# Changes to a nanobody designed against anti-lipopolysaccharide factor

The target is anti-lipopolysaccharide factor from Decapoda: MMKAWVLMSVGVMIMMMVSPPDPCNAQGTEALITFIIDKLSGLWDHDEVSFMGHICRFSHSPSFYRWELYYKGKMWCPGWAPFSGNSKTKSRAGAIEHATRDFVKKALENKLITEEEASAWVSN

The starting nanobody, numbered sequentially along its chain: QWQLVESGGGLVQAGGSLRLSCTASGFTVGDHVTGWYRQTAGNEREWVAFINTLGVTQYADSVKGRFTISRDNAKNTVYLQMNSLKPEDTAVYYCATDDPDNPDSDDFMGYWGQGTPVTVSS

Co-folded model of the target and the binder:
């Protein structure tokens, strides 16, 4: 009976959830961003979240463009970041995820956070 | 009433220095992200520098190493020290702060000063 595949799958998932990627390479950077998004998704309380010790907020608004309804999302962190994360999606659920990803990418690109700081935050 | 007032602009020779001030009234500047922006006639405003509530600073590549942003909380004022000025730095300089309660604005910075002109002659 072939049960080794099931055990290997569970072990891989556990290792991926516990061991964040090495922040020193481009492949590790995208995986780090994904870990950050996954952790944040569980931390949102309505339209607020504490991200790395900073209060961040989310809003969305419906928008009509070329006869289609879409949702514009915005994530911003008052007093901390000079930018917002923005999204345009066909679902309300996608709006927060994509705005969060856009914000985190900008925060890393503008060195508002370092990969070391973010990796440490994810591991807590 | 919330206000930002810029001062310290003027005419200066290339290679010279100026210090711009951005004084807030009606609110505490240290509780906000503050940025400096500049604009030449017929062009969009260009970001120059920011300082956040933790004192973290960042600069546009065109000014990095020459400009320094700082904050004096006792004077409720943010400064832009501009050294090694070039004719290309000629612009109207604006300071701006975020608005934590204005999530739907396309402009991320919610409060703006009136601007202070800087002219760098060759």

Every structure and binding outcome here comes from computation, with no experimental measurement behind it.

## Lysine in place of Asp98

Introduce lysine in place of Asp98, in the nanobody's CDR3 loop, and what you get is a steep decline in predicted binding. Aspartate hydrogen-bonds to the backbone of target Gly79, whereas the mutant cannot be placed reliably on the target. A long, positive side chain probably suits this spot poorly. The starting design remains the current lead.

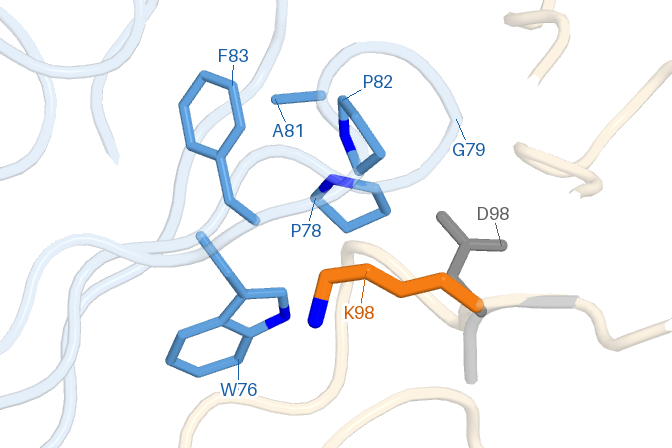
Lysine (orange) in place of Asp98 (gray), laid onto the earlier design's pose, with target residues including Pro78 and Gly79 in blue. These views use one predicted model apiece and draw its polar contacts as dashes; some don't hold up in repeat predictions, and the text doesn't count them.

## Serine in place of Asp104

If serine goes in place of Asp104, the current lead is predicted to be outperformed. Either residue at this CDR3 position only grazes target Lys74, and the nanobody's Leu54 loses its contact with target His54, so the contacts do not explain the gain. Ser104 is carried forward.

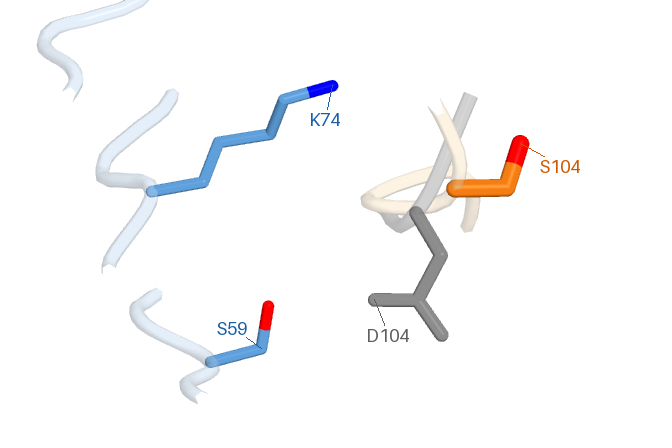
Serine in place of Asp104, with target Ser59 and Lys74.

## Glutamate in place of Asp107

The mutant with glutamate in place of Asp107 is set against the current lead, and its predicted binding is about the same. The change lengthens a CDR3 side chain while keeping its negative charge, and contact with target Lys74 stays marginal. The lead keeps Asp107.

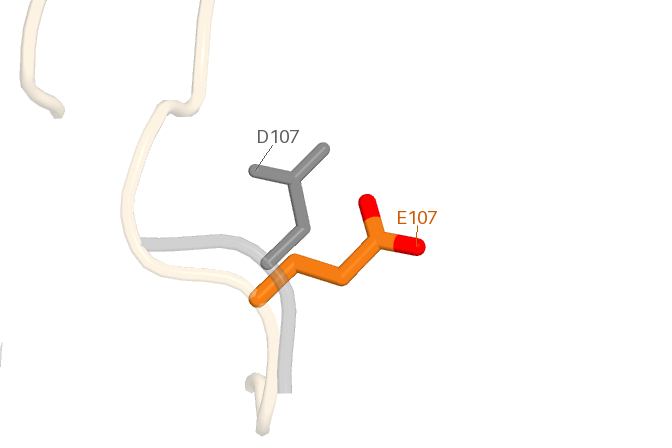
Glutamate in place of Asp107, with no target residue close enough to draw.

## Tyrosine in place of Val33

Tyrosine in place of Val33, in CDR1, is strongly unfavorable for predicted binding. Valine nestles against target Gly79, Trp80, Ala81 and Pro82, while the mutant yields no trustworthy bound arrangement. There is probably too little room here for an aromatic ring, and the change is dropped.

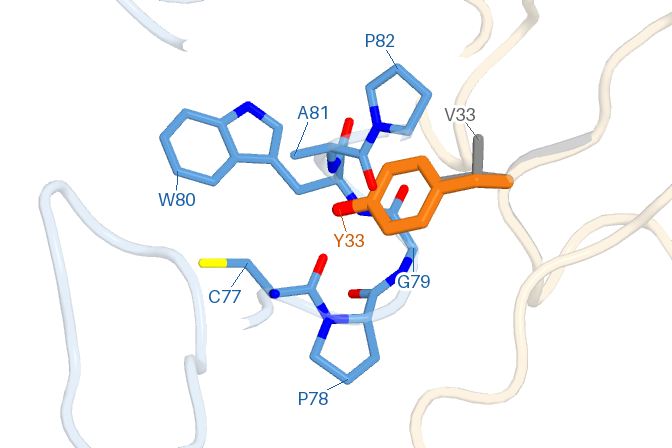
Tyrosine in place of Val33, laid onto the earlier design's pose, with target Cys77 through Pro82.

## Serine in place of Val33

Put serine in place of Val33 and predicted binding falls sharply. Again the model cannot settle how the nanobody sits. Serine is small and polar, lacking the methyl groups that valine offers to target Gly79 through Pro82. Taken with tyrosine, this suggests a need for a compact, nonpolar side chain. Val33 stays.

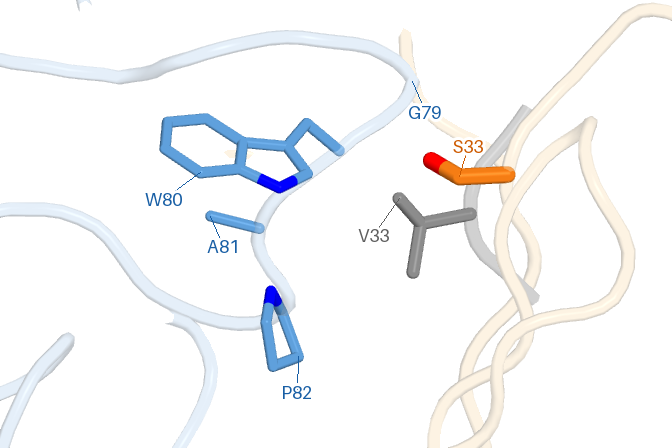
Serine in place of Val33, with target Gly79, Trp80, Ala81 and Pro82.

## Phenylalanine in place of Pro103

If phenylalanine goes in place of Pro103, the current lead is expected to remain the better binder by far. This CDR3 proline rests against target Trp76 and makes a backbone hydrogen bond to target Lys74. The mutant has no dependable placement, perhaps because the loop loses proline's restraint on its backbone while also having to house a larger ring.

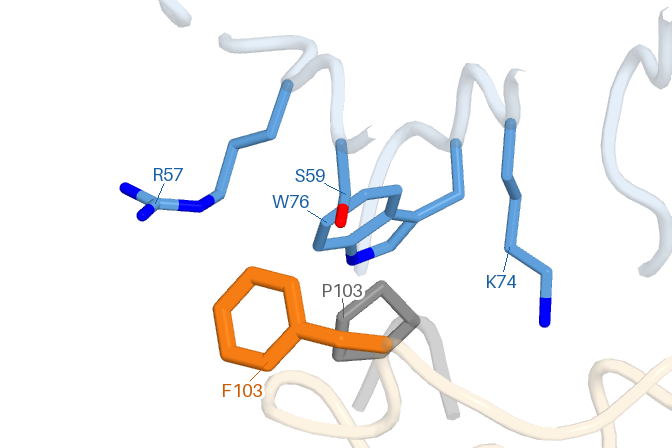
Phenylalanine in place of Pro103, with target Arg57, Ser59, Lys74 and Trp76.

## Threonine in place of Asp98

Set against the current lead, the mutant with threonine in place of Asp98 is far inferior in computed binding. Aspartate's hydrogen bond to target Gly79 gives way to a complex too uncertain to interpret. Since neutral threonine and positive lysine both fare badly, the acidic group itself may matter. The lead is unchanged.

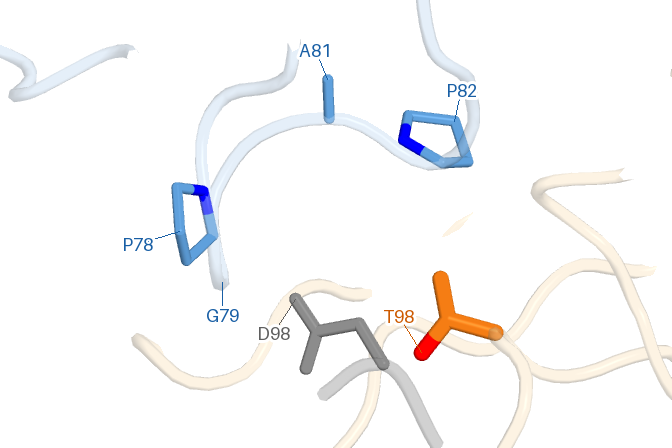
Threonine in place of Asp98, with target Pro78, Gly79, Ala81 and Pro82.

## Isoleucine in place of Phe50

Isoleucine in place of Phe50, in CDR2, is highly unfavorable for modelled binding. Phenylalanine lies against target Pro82, and the mutant finds no convincing position. Aromatic faces pair well with proline rings, so a branched side chain may be a poor substitute even though it is also hydrophobic. Phe50 is retained.

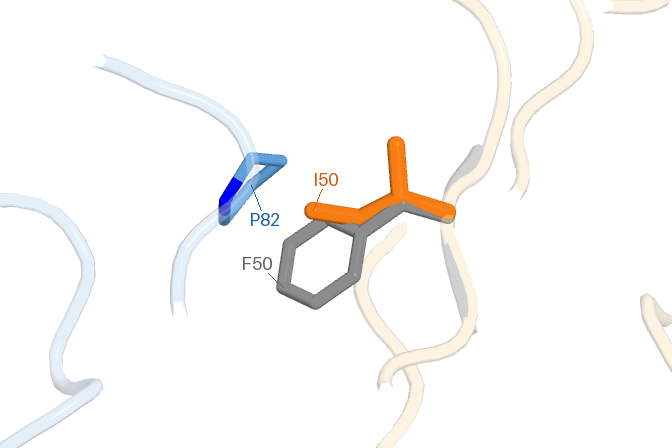
Isoleucine in place of Phe50, laid onto the earlier design's pose, with target Pro82.

## Leucine in place of Asn102

Introduce leucine in place of Asn102, in CDR3, and you get a decline in predicted binding. Asparagine only brushes target Trp76, and leucine makes no consistent target contact. Next door, the nanobody's Pro103 loses its backbone hydrogen bond to target Lys74, hinting at an indirect effect on loop shape. The change is set aside.

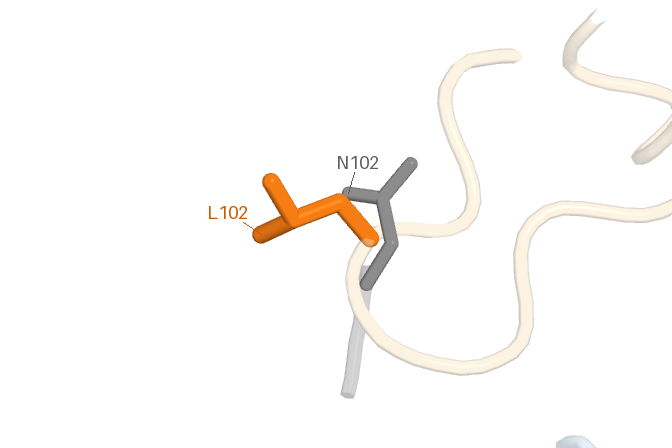
Leucine in place of Asn102, with no target residue near enough to show.

## Asparagine in place of Pro103

If asparagine goes in place of Pro103, the current lead is predicted to stay the better binder. Asparagine preserves the packing against target Trp76, but the backbone hydrogen bond moves from target Lys74 to target Ser59. The penalty is milder than with phenylalanine, and again fits a role for proline in shaping the loop.

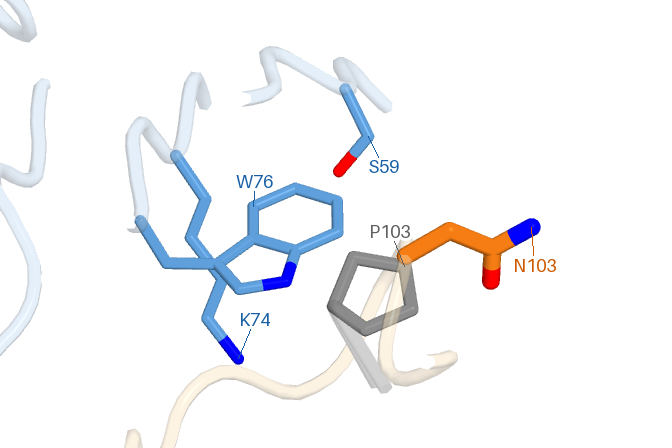
Asparagine in place of Pro103, with target Ser59, Lys74 and Trp76.

## Tyrosine in place of Phe108

The mutant with tyrosine in place of Phe108 is compared with the current lead, and its predicted binding is superior. Both rings at this CDR3 position cover target Trp76, Pro82, Phe83 and Ser84. Elsewhere in the nanobody, Val33 loses contact with target Trp80, and Pro103 loses its backbone hydrogen bond to target Lys74.

Tyrosine keeps the aromatic surface and adds a hydroxyl, but no new contact from it accounts for the improvement. The current lead now carries Ser104 and Tyr108.

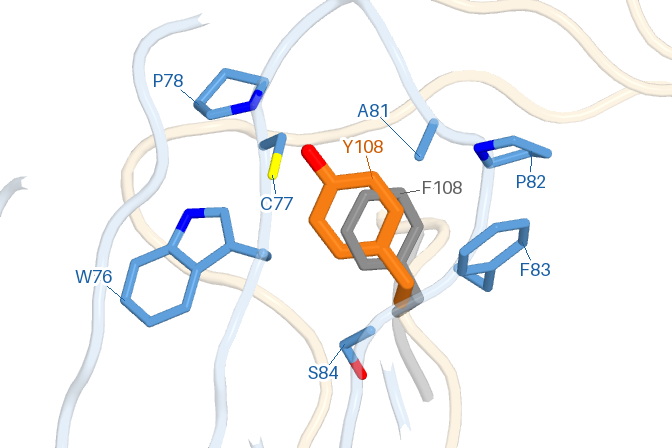
Tyrosine in place of Phe108, with target residues including Trp76, Pro82, Phe83 and Ser84.

## Glutamate in place of Pro103

Glutamate in place of Pro103 is very unfavorable for predicted binding. In the current lead, proline leans on target Lys74 and Trp76. Glutamate keeps the Trp76 contact and makes a backbone hydrogen bond to target Ser59.

Other nanobody residues shift too. Asn102 takes over from Ser104 in bonding to target Lys74, Gln58 switches its hydrogen bond from target Lys111 to Asn110, Val33 regains target Trp80, and Phe50 loses target Leu112. A nearby lysine does not guarantee that an acid will help, and losing proline's rigidity is a plausible cost shared by all three replacements. Pro103 stays.

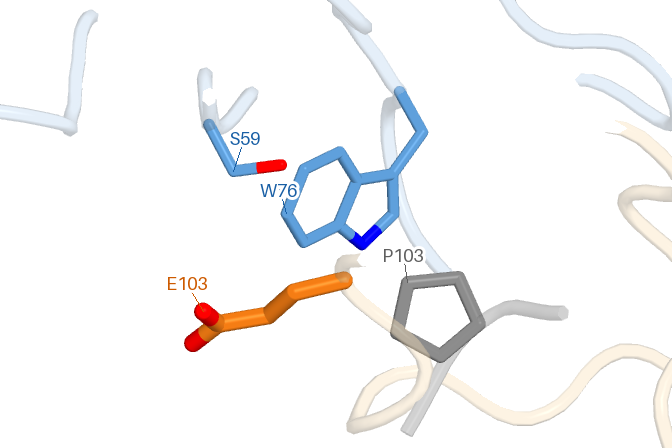
Glutamate in place of Pro103, with the old binder laid onto the new pose beside target Ser59 and Trp76.

## Threonine in place of Val56

Put threonine in place of Val56 and there is no appreciable shift in predicted binding. The two side chains are similar in shape, and neither holds a lasting target contact from this CDR2 position, which may be why the added polarity matters little. The lead keeps Val56.

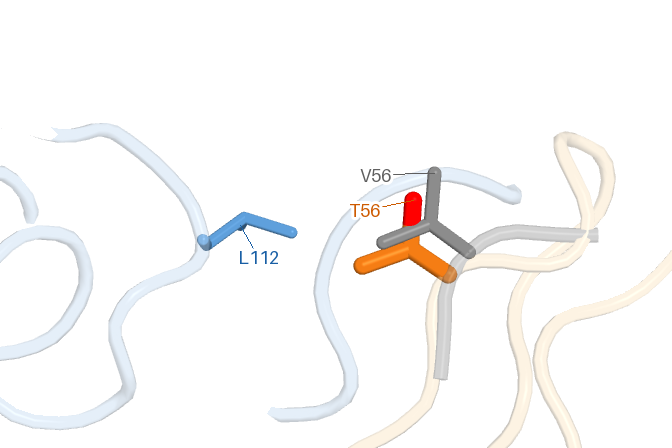
Threonine in place of Val56, with target Leu112.

## Leucine in place of Gln58

If leucine goes in place of Gln58, in CDR2, the current lead is expected to be roughly matched as a binder. Glutamine touches target Lys111 and hydrogen-bonds to its backbone, whereas leucine sits against target Asn110 and Leu112. The nanobody's Val33 also regains target Trp80, while its Phe50 loses target Leu112. New packing may offset the lost bond. The change is not adopted.

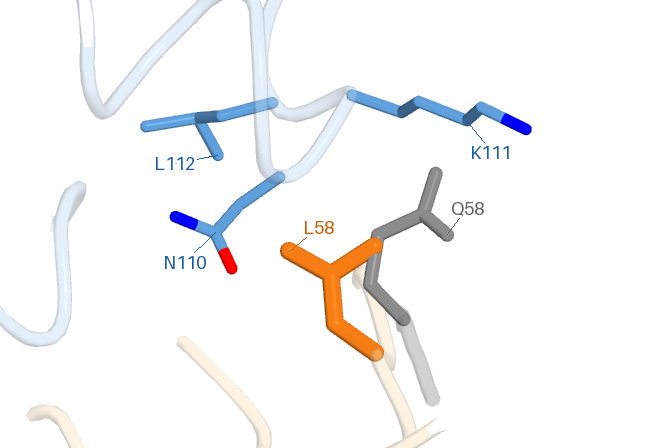
Leucine in place of Gln58, with target Asn110, Lys111 and Leu112.

## Glutamate in place of Asp98

Set against the current lead, the mutant with glutamate in place of Asp98 comes out superior in predicted binding. Glutamate keeps the hydrogen bond to the backbone of target Gly79 and adds packing against target Pro78. In the nanobody, Val33 regains target Trp80, although Ser104 and Ser105 lose their backbone hydrogen bonds to target Lys74.

Unlike lysine and threonine, glutamate preserves the acidic group, and its extra methylene plausibly improves the fit. Glu98 is carried forward.

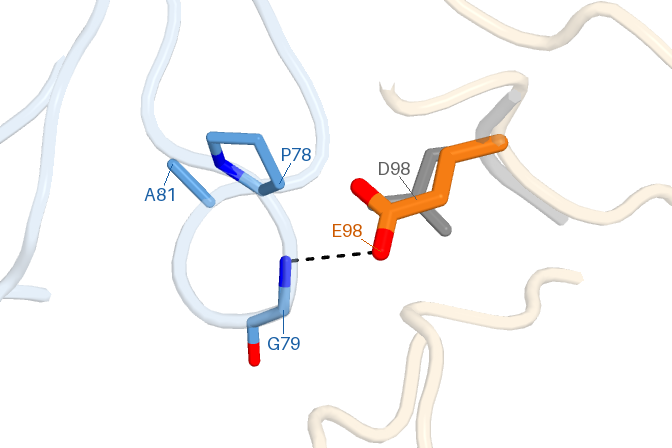
Glutamate in place of Asp98, with target Pro78, Gly79 and Ala81.

## The resulting design

The best design combines Glu98, Ser104 and Tyr108. Its predicted binding is far better than that of the starting nanobody, and its interface is modelled with confidence.

Its sequence is: QWQLVESGGGLVQAGGSLRLSCTASGFTVGDHVTGWYRQTAGNEREWVAFINTLGVTQYADSVKGRFTISRDNAKNTVYLQMNSLKPEDTAVYYCATEDPDNPSSDDYMGYWGQGTPVTVSS

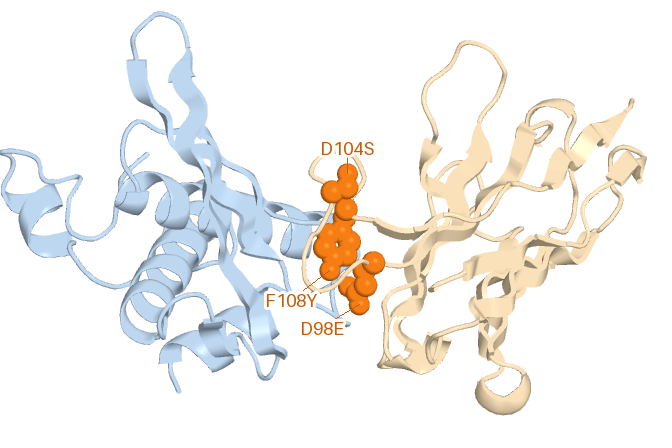
The whole final complex, with the target pale blue, the nanobody pale orange and the side chains that differ from the start as orange spheres.

## What this target wants from a binder

The predictions favor a close fit around the target loop from Pro78 to Phe83. On the nanobody, that means compact, nonpolar Val33, aromatic Phe50, an acid at position 98 (preferably glutamate) and an aromatic ring at 108 (preferably tyrosine). Proline is favored at 103, against target Lys74 and Trp76, and serine outranks aspartate at 104 for unclear reasons.

The modelled interface also uses nanobody residues that are never varied here. Asn52 and Thr53 hydrogen-bond to the target backbone at Trp80 and Gly79, Pro100 and Asp101 engage target Arg57, and Met109 touches target Pro82.

Nanobody positions 56, 58 and 107 tolerate the one change tried at each. The predictions argue against a bulky or small polar residue at 33, losing the ring at 50, removing the acid at 98, putting leucine at 102 and replacing Pro103.